# Substitutions in a minibinder against a Paraburkholderia LysR-family regulator

The target is a LysR-family DNA-binding transcriptional regulator from Paraburkholderia, possibly just one domain of it: MQLVTEATRIRAGQLTIACIPTVVKFLLPKIVSSYHRKRPEVRLKLIEADLSTVARRVADGDAEFGIAFLVNETPELAIDELLVDPYVLACPADHPLAKSEHVAWRELRPWPLIVSGTTSGNHRMLDAALRDIDWRPDRLIEIEHLTTSLGLVEAGLGISIIPRCAAPRDAQSRIAIRLLVEPTVARTIGLIRRRDATLPAVARDFRLTLRRMAPLDPAWMQPE

The starting design is a 63-residue minibinder: MDEDEEKIIDKLKDEAFKKFKSKARKSSSSDNPGVYKFETKKDYEEFVKINKELYEKLEKLFK

Modelled complex:
């Protein structure tokens, strides 16, 4: 009797969520802070992983939720759409492209493009979405992580395409952020869950907090 | 958070996403299930407005 009760309390006291890196870094801190104030007894475990690992962790039951860009639903996994996050240009603040409020994709061609490994699937997706436009720079600089790409942009090595949620918000930043247009391309961030699972109360509370707070501040949608 | 709050949040987000989807072309490739294109500046500005309205409604209702 006592062991079952203690095991139930221990299980109810932990919530594991698998997330892609940009979500963990830029979206979750405010949400987790709000959730933790309501549920200080819950131990949150945030697993940072790529999309395929996030989906696997949810399917296997190792994580209660995944948060990543939207994938197709399967018989095993259901998806709740959370927010739509546009792609923007990051370039040095004194870059010629920074002279305009908006930048068309075709204007990128003359400049070296910094591509992160965690976003290389994003570039295939962008190629598909932009197939009728000759936009892609010939000079590519490949790196592993998004934060490194922003450092290289600041150092003047090239330009980068990033999700708006990852853009620096510091007014004194030496990186300019510009909306990419004709067209504007955006990705959907979604919550991934097992279709057949009943959510414990602590997980349901987190899902509701997330869905309430996920819309981006409208100021993020405009160039600075 | 009670079930009434959950239903209100779900309703508001579903309504906003319906409006958004009418303003953006979804990439139909199975490789890009959640990617949207806003072909014109007007379509993107309408998305920003829809997002702003949702953000403001949720702030007032739960803050």
């Amino acid at each position: 009797m006592q062991l079952v009760t203690e095991a139930t309390r221990i299980r109810a006291g932990q919530l594991t969520i698998a997330c892609i890196p940009t979500v963990v870094k830029f979206l979750l801190p405010k949400i987790v802070s709000s959730y933790h104030r309501k549920r200080p007894e819950v131990r949150l475990k945030l697993i940072e992983a790529d999309l395929s690992t996030v989906a696997r962790r949810v399917a296997d039951g190792d994580a209660e939720f995944g948060i990543a860009f939207l994938v197709n639903e399967t018989p095993e996994l259901a998806i709740d759409e959370l927010l739509v996050d546009p792609y923007v240009l990051a370039c040095p603040a004194d870059h010629p492209l920074a002279k305009s409020e908006h930048v068309a994709w075709r204007e990128l061609r003359p400049w070296p493009l910094i591509v992160s490994g965690t976003t290389s699937g994003n570039h295939r997706m962008l190629d598909a979405a932009l197939r009728d436009i000759d936009w892609r720079p010939d000079r590519l600089i490949e790196i592993e992580h998004l934060t490194t790409s922003l450092g290289l942009v600041e150092a003047g090595l090239g330009i980068s395409i990033i999700p708006r949620c990852a853009a620096p918000r510091d007014a004194q930043s030496r990186i300019a952020i510009r909306l990419l247009v004709e067209p504007t391309v955006a990705r959907t961030i979604g919550l991934i869950r097992r279709r057949d699972a009943t959510l414990p109360a602590v997980a349901r509370d987190f899902r509701l907090t997330l869905r309430r707070m996920a819309p981006l501040d409208p100021a993020w949608m405009q160039p600075e | 958070m009670d079930e009434d709050e959950e239903k209100i949040i779900d309703k508001l987000k579903d309504e906003a996403f319906k409006k958004f989807k009418s303003k953006a072309r979804k990439s139909s490739s199975s490789d890009n299930p959640g990617v949207y294109k806003f072909e014109t500046k007007k379509d993107y500005e309408e998305f920003v407005k829809i997002n702003k309205e949702l953000y403001e409604k949720l702030e007032k209702l739960f803050k």

The binder has two helices with a loop and a short strand between them. In the starting model, its strand pairs with the target backbone at T184 and A186, and the loop extends that pairing to T188. Its first helix runs from the target helix bearing R207, L208, R211 and R212 across to the target strand E81 to V84. Its second helix lies along the target stretch from P215 to M221.

Every structure and every verdict on binding here comes from computation, with nothing measured. Each step modifies the parent, meaning the best design so far, and is judged against it. Substitutions are always in the binder, and the target residues discussed are all numbered 70 or higher.

Step 1. I9A shortens a first-helix side chain that rests against target R211 and R212, while S30Y enlarges a loop residue that grazes target N72. Predicted binding under this pair is impaired, and the starting design remains the parent. A9 hardly reaches R211, Y30 gains nothing at N72, and binder K13 loses its hydrogen bond to the R211 backbone. Arginine has a hydrocarbon stem that isoleucine can cover, so lost packing is a plausible cause, though the tyrosine may contribute.

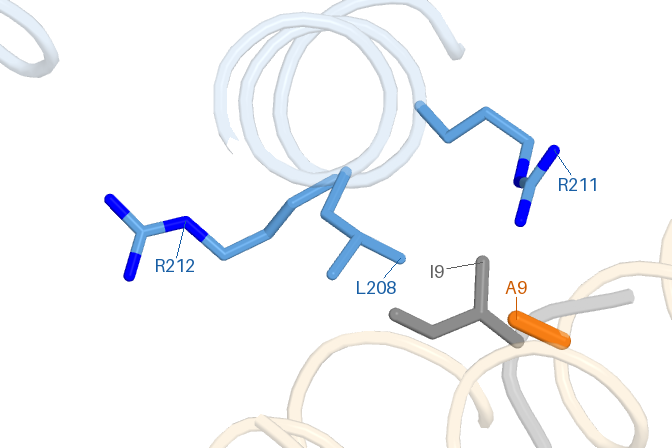
I9A beside target L208, R211 and R212, with the old side chain in gray, the new one in orange and target residues in blue. Dashes in these pictures mark polar contacts in a single prediction; the text counts only contacts that most of the models share.

Step 2. L58E and F62P alter the end of the second helix, where L58 lies against target R212 and P215, and F62 against R212. The calculation suggests poorer binding, so neither is kept. E58 only brushes R211 and R212, P62 offers a backbone hydrogen bond to R212, and binder L54 leaves P215. New salt bridges from binder E5 and D14 to these arginines apparently cannot make up for the missing nonpolar contact, and proline may also fray the helix end.

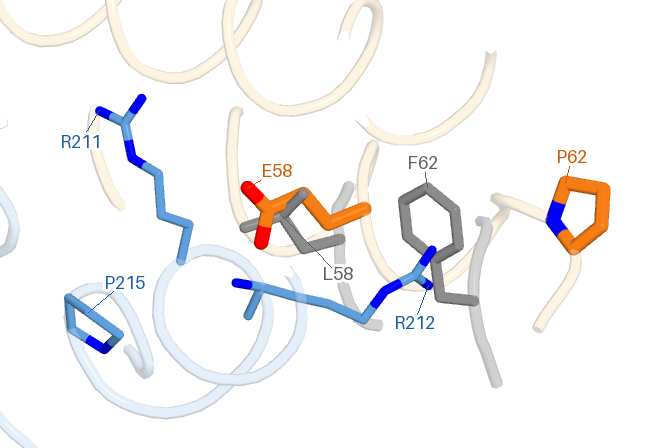
L58E and F62P with target R211, R212 and P215.

Step 3. K13S and D14A trim neighbouring residues in the first helix. K13 lies along target R211 and hydrogen-bonds to the backbones of L82 and R211, while D14 has only a glancing contact with R211. The predicted outcome is an improvement in target engagement, and both substitutions pass into the new parent. S13 scarcely touches R211, A14 has no persistent partner, and binder N51 now packs against target M221. These contacts do not readily explain the gain. Removing a positive charge beside R211 may help, but neither change is tested alone.

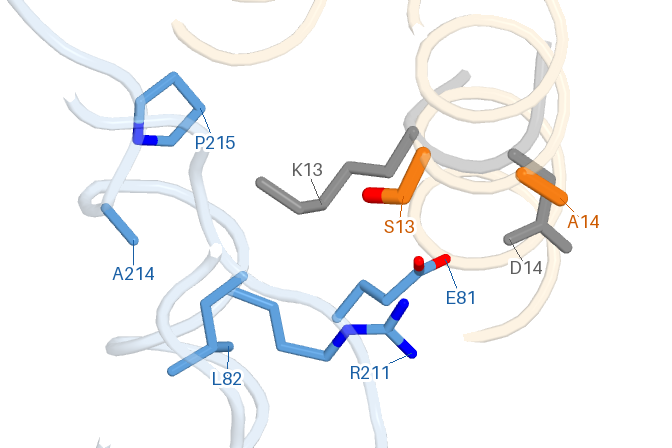
K13S and D14A with target E81, L82, R211, A214 and P215.

Step 4. Y36P replaces a strand residue that leans on target V84 and pairs with the A186 backbone. N51H replaces a second-helix residue that bonds to the target L216 backbone and touches M221. Modelled binding is severely impaired, and the parent stands. P36 retains a backbone bond to A186 but leaves V84, as does binder F17, while H51 exchanges its former partners for target W220. Proline has no amide hydrogen and generally suits a paired strand badly, although losing the asparagine's bond could matter too.

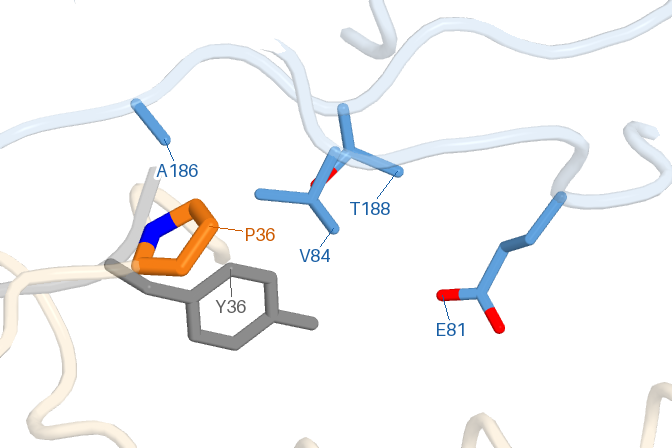
Y36P with target E81, V84, A186 and T188.

Step 5. P33D changes a loop residue touching target L70 and V71, and Y55K a second-helix ring spread over target P215, L216, D217 and P218. The prediction points to weaker binding, and the pair is dropped. D33 holds on to target V71 alone and K55 to target L216 alone, while binder Y44 loses its bond to the M221 backbone. Both substitutions put a charge where a ring met largely nonpolar surface, which probably accounts for the cost.

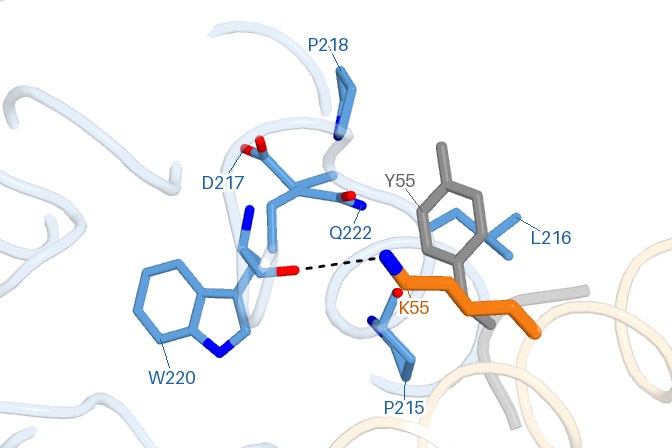
Y55K with target P215 to P218, W220 and Q222.

Step 6. K21F removes the first helix's salt bridge to target E81, and Y55K again replaces the tyrosine covering P215 to P218. The computed result is a loss of engagement, leaving the parent unchanged. In this model F21 only skims E81, and K55 packs against P218 alone. Both variants containing K55 fare worse, which suggests that a flexible lysine cannot match a broad ring on this proline-flanked loop, though each carries a second change.

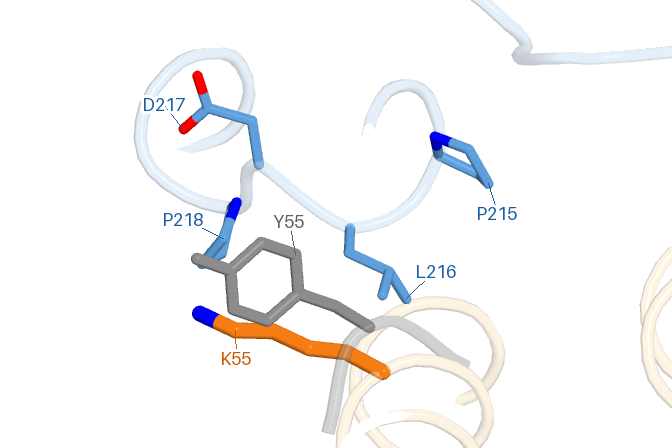
Y55K with target P215, L216, D217 and P218.

Step 7. E6I and F17V both fall in the first helix. E6 forms salt bridges with target R204 and R207, and F17 lies across the target strand from E81 to V84. Binding is predicted to be greatly impaired, so both are discarded. I6 packs against R204 and L208 without the charge pairing, V17 hardly reaches E81, and binder N51 loses its bond to L216. Valine seems too short to stand in for the ring, but the lost salt bridges may share the blame.

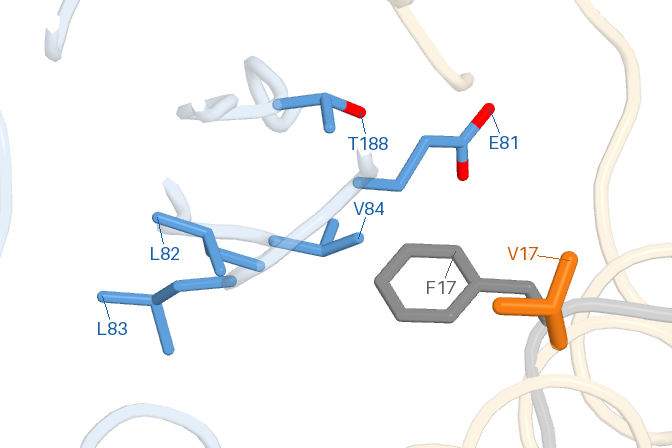
F17V with target E81 to V84 and T188.

Step 8. E3I changes a residue at the fringe of target R204, and F17Q puts a polar side chain in place of the ring on E81 to V84. Modelling suggests poorer binding, and the parent is retained. I3 is as peripheral as the glutamate was, whereas Q17 keeps just a trace of contact with E81. Binder D10 also loses its salt bridge to target R207. With so little changing at position 3, the missing aromatic packing is the likelier cause.

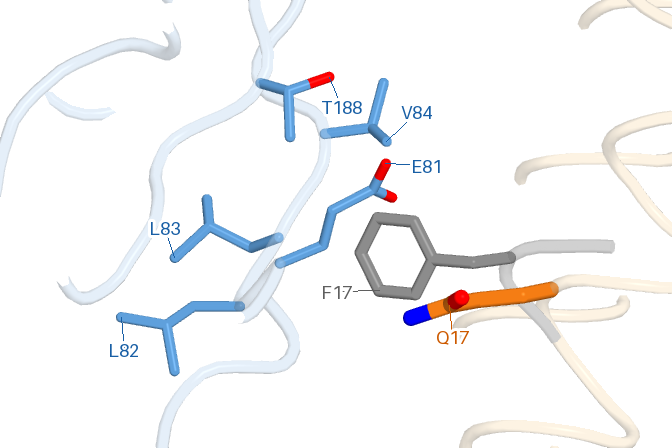
F17Q with target E81 to V84 and T188.

Step 9. F17I places a branched aliphatic residue at that same position over E81 to V84. F38H changes a strand residue that both packs against target T184 and pairs with its backbone. The predicted outcome is a large loss, and neither is carried forward. I17 packs only against E81, and H38 keeps the backbone bond without the packing. Hydrophobicity alone seems insufficient at position 17, since isoleucine, like valine and glutamine, fails to span the strand. The more polar ring at 38 may add to the damage.

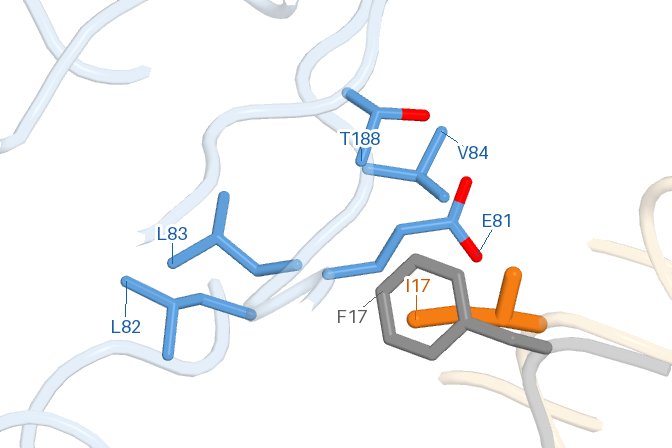
F17I with target E81 to V84 and T188.

Step 10. F20Y adds a hydroxyl to a first-helix ring resting on target V84, and E59S changes a second-helix residue with no lasting target contact. Predicted binding is essentially preserved, and the parent stays. Y20 still rests on V84, and S59 remains uninvolved. The ring presumably supplies what this contact needs, with room to spare for the hydroxyl.

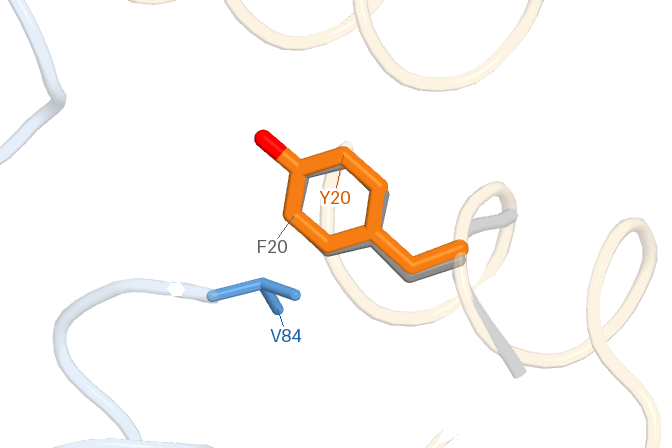
F20Y with target V84.

Step 11. V48F enlarges a second-helix residue that just reaches target M221 and Q222, while E59D shortens the glutamate that has no steady partner. The calculation suggests roughly unchanged binding, so the pair is not adopted. F48 spreads over target P218, M221, Q222 and P223, and D59 stays clear. The extra contact brings no evident benefit, perhaps because it involves the end of the target chain, which may be mobile.

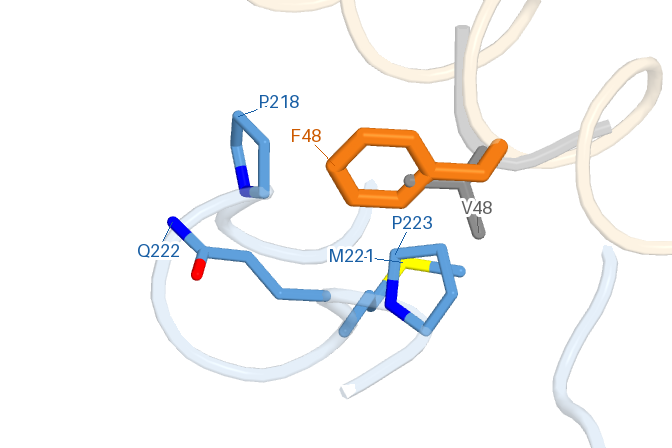
V48F with target P218, M221, Q222 and P223.

Step 12. K19E reverses a first-helix charge that has no stable target contact, and K21F again replaces the lysine paired with target E81. The modelled outcome is improved engagement, and both join K13S and D14A in the parent. F21 now covers the strand from E81 to V84, and binder F17 sits against target L82, R211 and P215. Binder S13 and the D10 backbone gain hydrogen bonds to R211, while E6 loses its salt bridges and comes close to the like-charged target D205. Having both rings engaged is a likely source of the gain. Yet F21 did not settle this way alongside Y55K in step 6, so context appears to matter, and K19E may play a part.

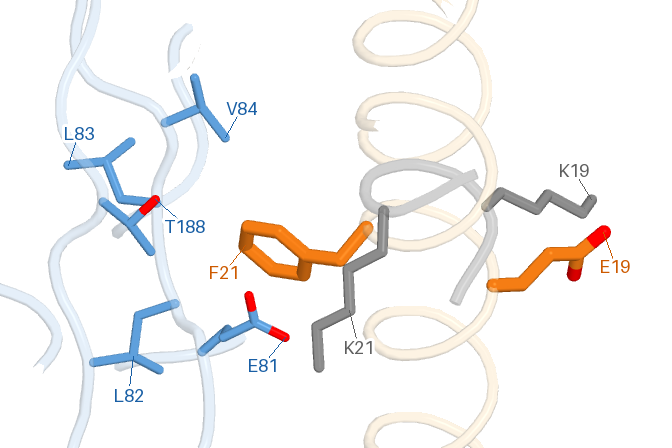
K21F and K19E with target E81 to V84 and T188, the old binder superimposed on the new pose.

Step 13. S13A removes the hydroxyl bonded to target R211, and F62Y adds one to the ring lying against target L208 and R212. Binding under these substitutions is predicted to be about the same, and the parent is kept. A13 makes only slight contact with R211, while Y62 packs as the phenylalanine did. The serine's hydrogen bond therefore looks dispensable, unless the tyrosine happens to offset its loss.

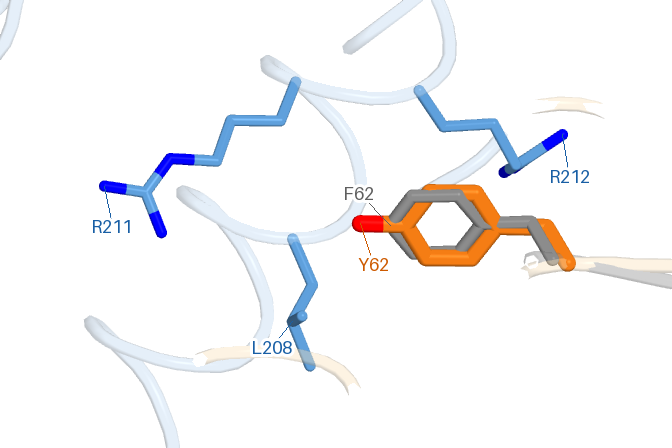
F62Y with target L208, R211 and R212.

Step 14. A14P introduces proline where the first helix grazes target R211, and F21H swaps the ring covering E81 to V84 for a smaller, more polar one. The prediction is poorer binding, so both are set aside. H21 packs against E81 alone, P14 has no steady contact, and binder D10 and S13 lose their polar links to R211. Proline may distort the helix that presents those residues, and histidine probably covers the nonpolar part of the strand less well.

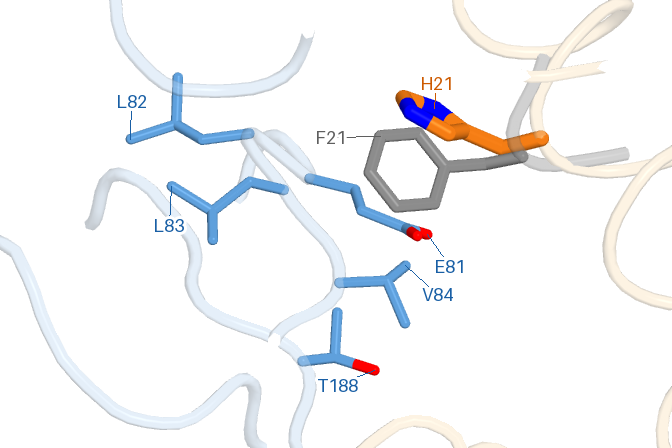
F21H with target E81 to V84 and T188.

Step 15. Y36K replaces the strand tyrosine that touches target V84 and pairs with A186, while F62A strips the ring from target L208 and R212. The computed outcome is a loss, and the parent holds. K36 keeps both contacts and adds a hydrogen bond to target T188, but A62 scarcely reaches R212, and binder S13 loses its bond to R211. Lost packing at 62 is the simpler explanation and agrees with step 2, although a cost from K36 cannot be excluded.

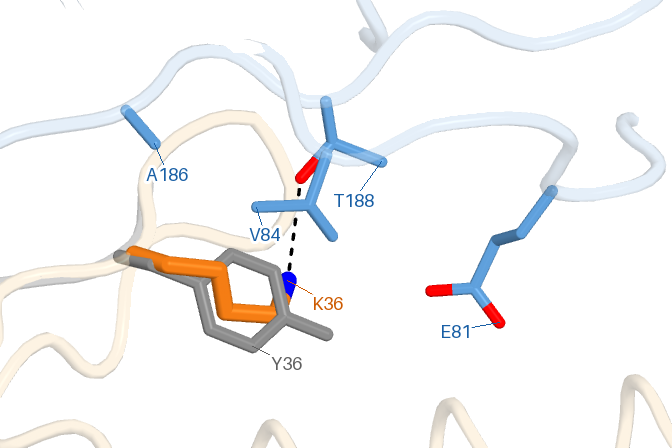
Y36K with target E81, V84, A186 and T188.

Step 16. S13N enlarges the serine bonded to target R211, and F17Y adds a hydroxyl to the ring seated among target L82, R211 and P215. Predicted binding is sharply impaired, and neither is kept. N13 still bonds to R211, and Y17 retains its packing and even gains a bond to the R211 backbone. Farther off, binder F20 leaves target V84, and a backbone bond to T188 moves from binder P33 to G34. The contacts do not explain so large a drop, though two bigger polar side chains might crowd the space around R211.

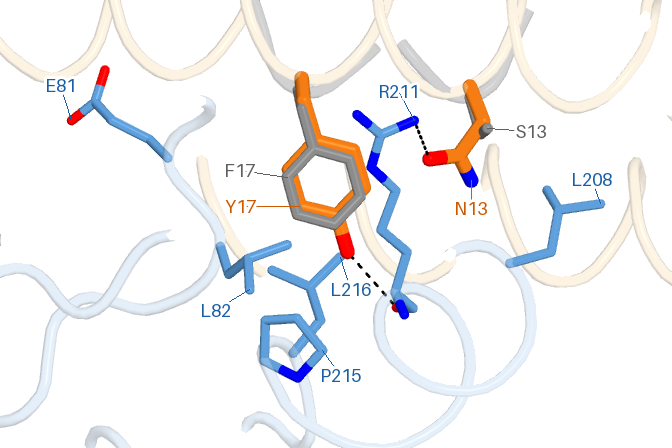
F17Y and S13N with target E81, L82, L208, R211, P215 and L216.

The best design overall comes from step 12. It carries K13S, D14A, K19E and K21F, has a confidently modelled interface, and is predicted to bind far better than the starting design.

Its sequence is: MDEDEEKIIDKLSAEAFKEFFSKARKSSSSDNPGVYKFETKKDYEEFVKINKELYEKLEKLFK

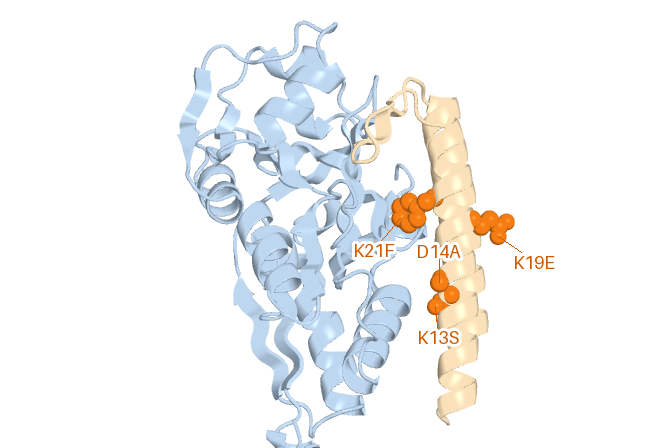
The whole final complex, with the target in pale blue, the binder in pale orange and the side chains that differ from the start as orange spheres.

The predictions favor a binder that lays aromatic rings over the target's E81 to V84 strand and the adjoining surface at R211 and P215. Because substitutions always came in pairs, preferences at single positions are inferences. Phenylalanine is favored at binder positions 17 and 21, supported by phenylalanine or tyrosine at 20. Near target R211, small neutral residues do well, serine or alanine at 13 and alanine at 14, while binder D10 supplies salt bridges to R207 and R211.

Elsewhere, the favored design keeps binder G34, Y36 and F38 paired with the backbone of target T188, A186 and T184. Its second helix offers N51 to the L216 backbone, tyrosine at 55 to the loop around P218, leucine at 58 to P215, and phenylalanine or tyrosine at 62 to L208 and R212. Position 59 looks permissive, and extra bulk at 48 brings no predicted gain. The models argue against shrinking I9 or F62, replacing either ring at 17 or 21, putting charges at 55 or 58, and introducing proline into the helices or strand. On this surface, a new hydrogen bond or salt bridge should not be expected to repay lost nonpolar packing.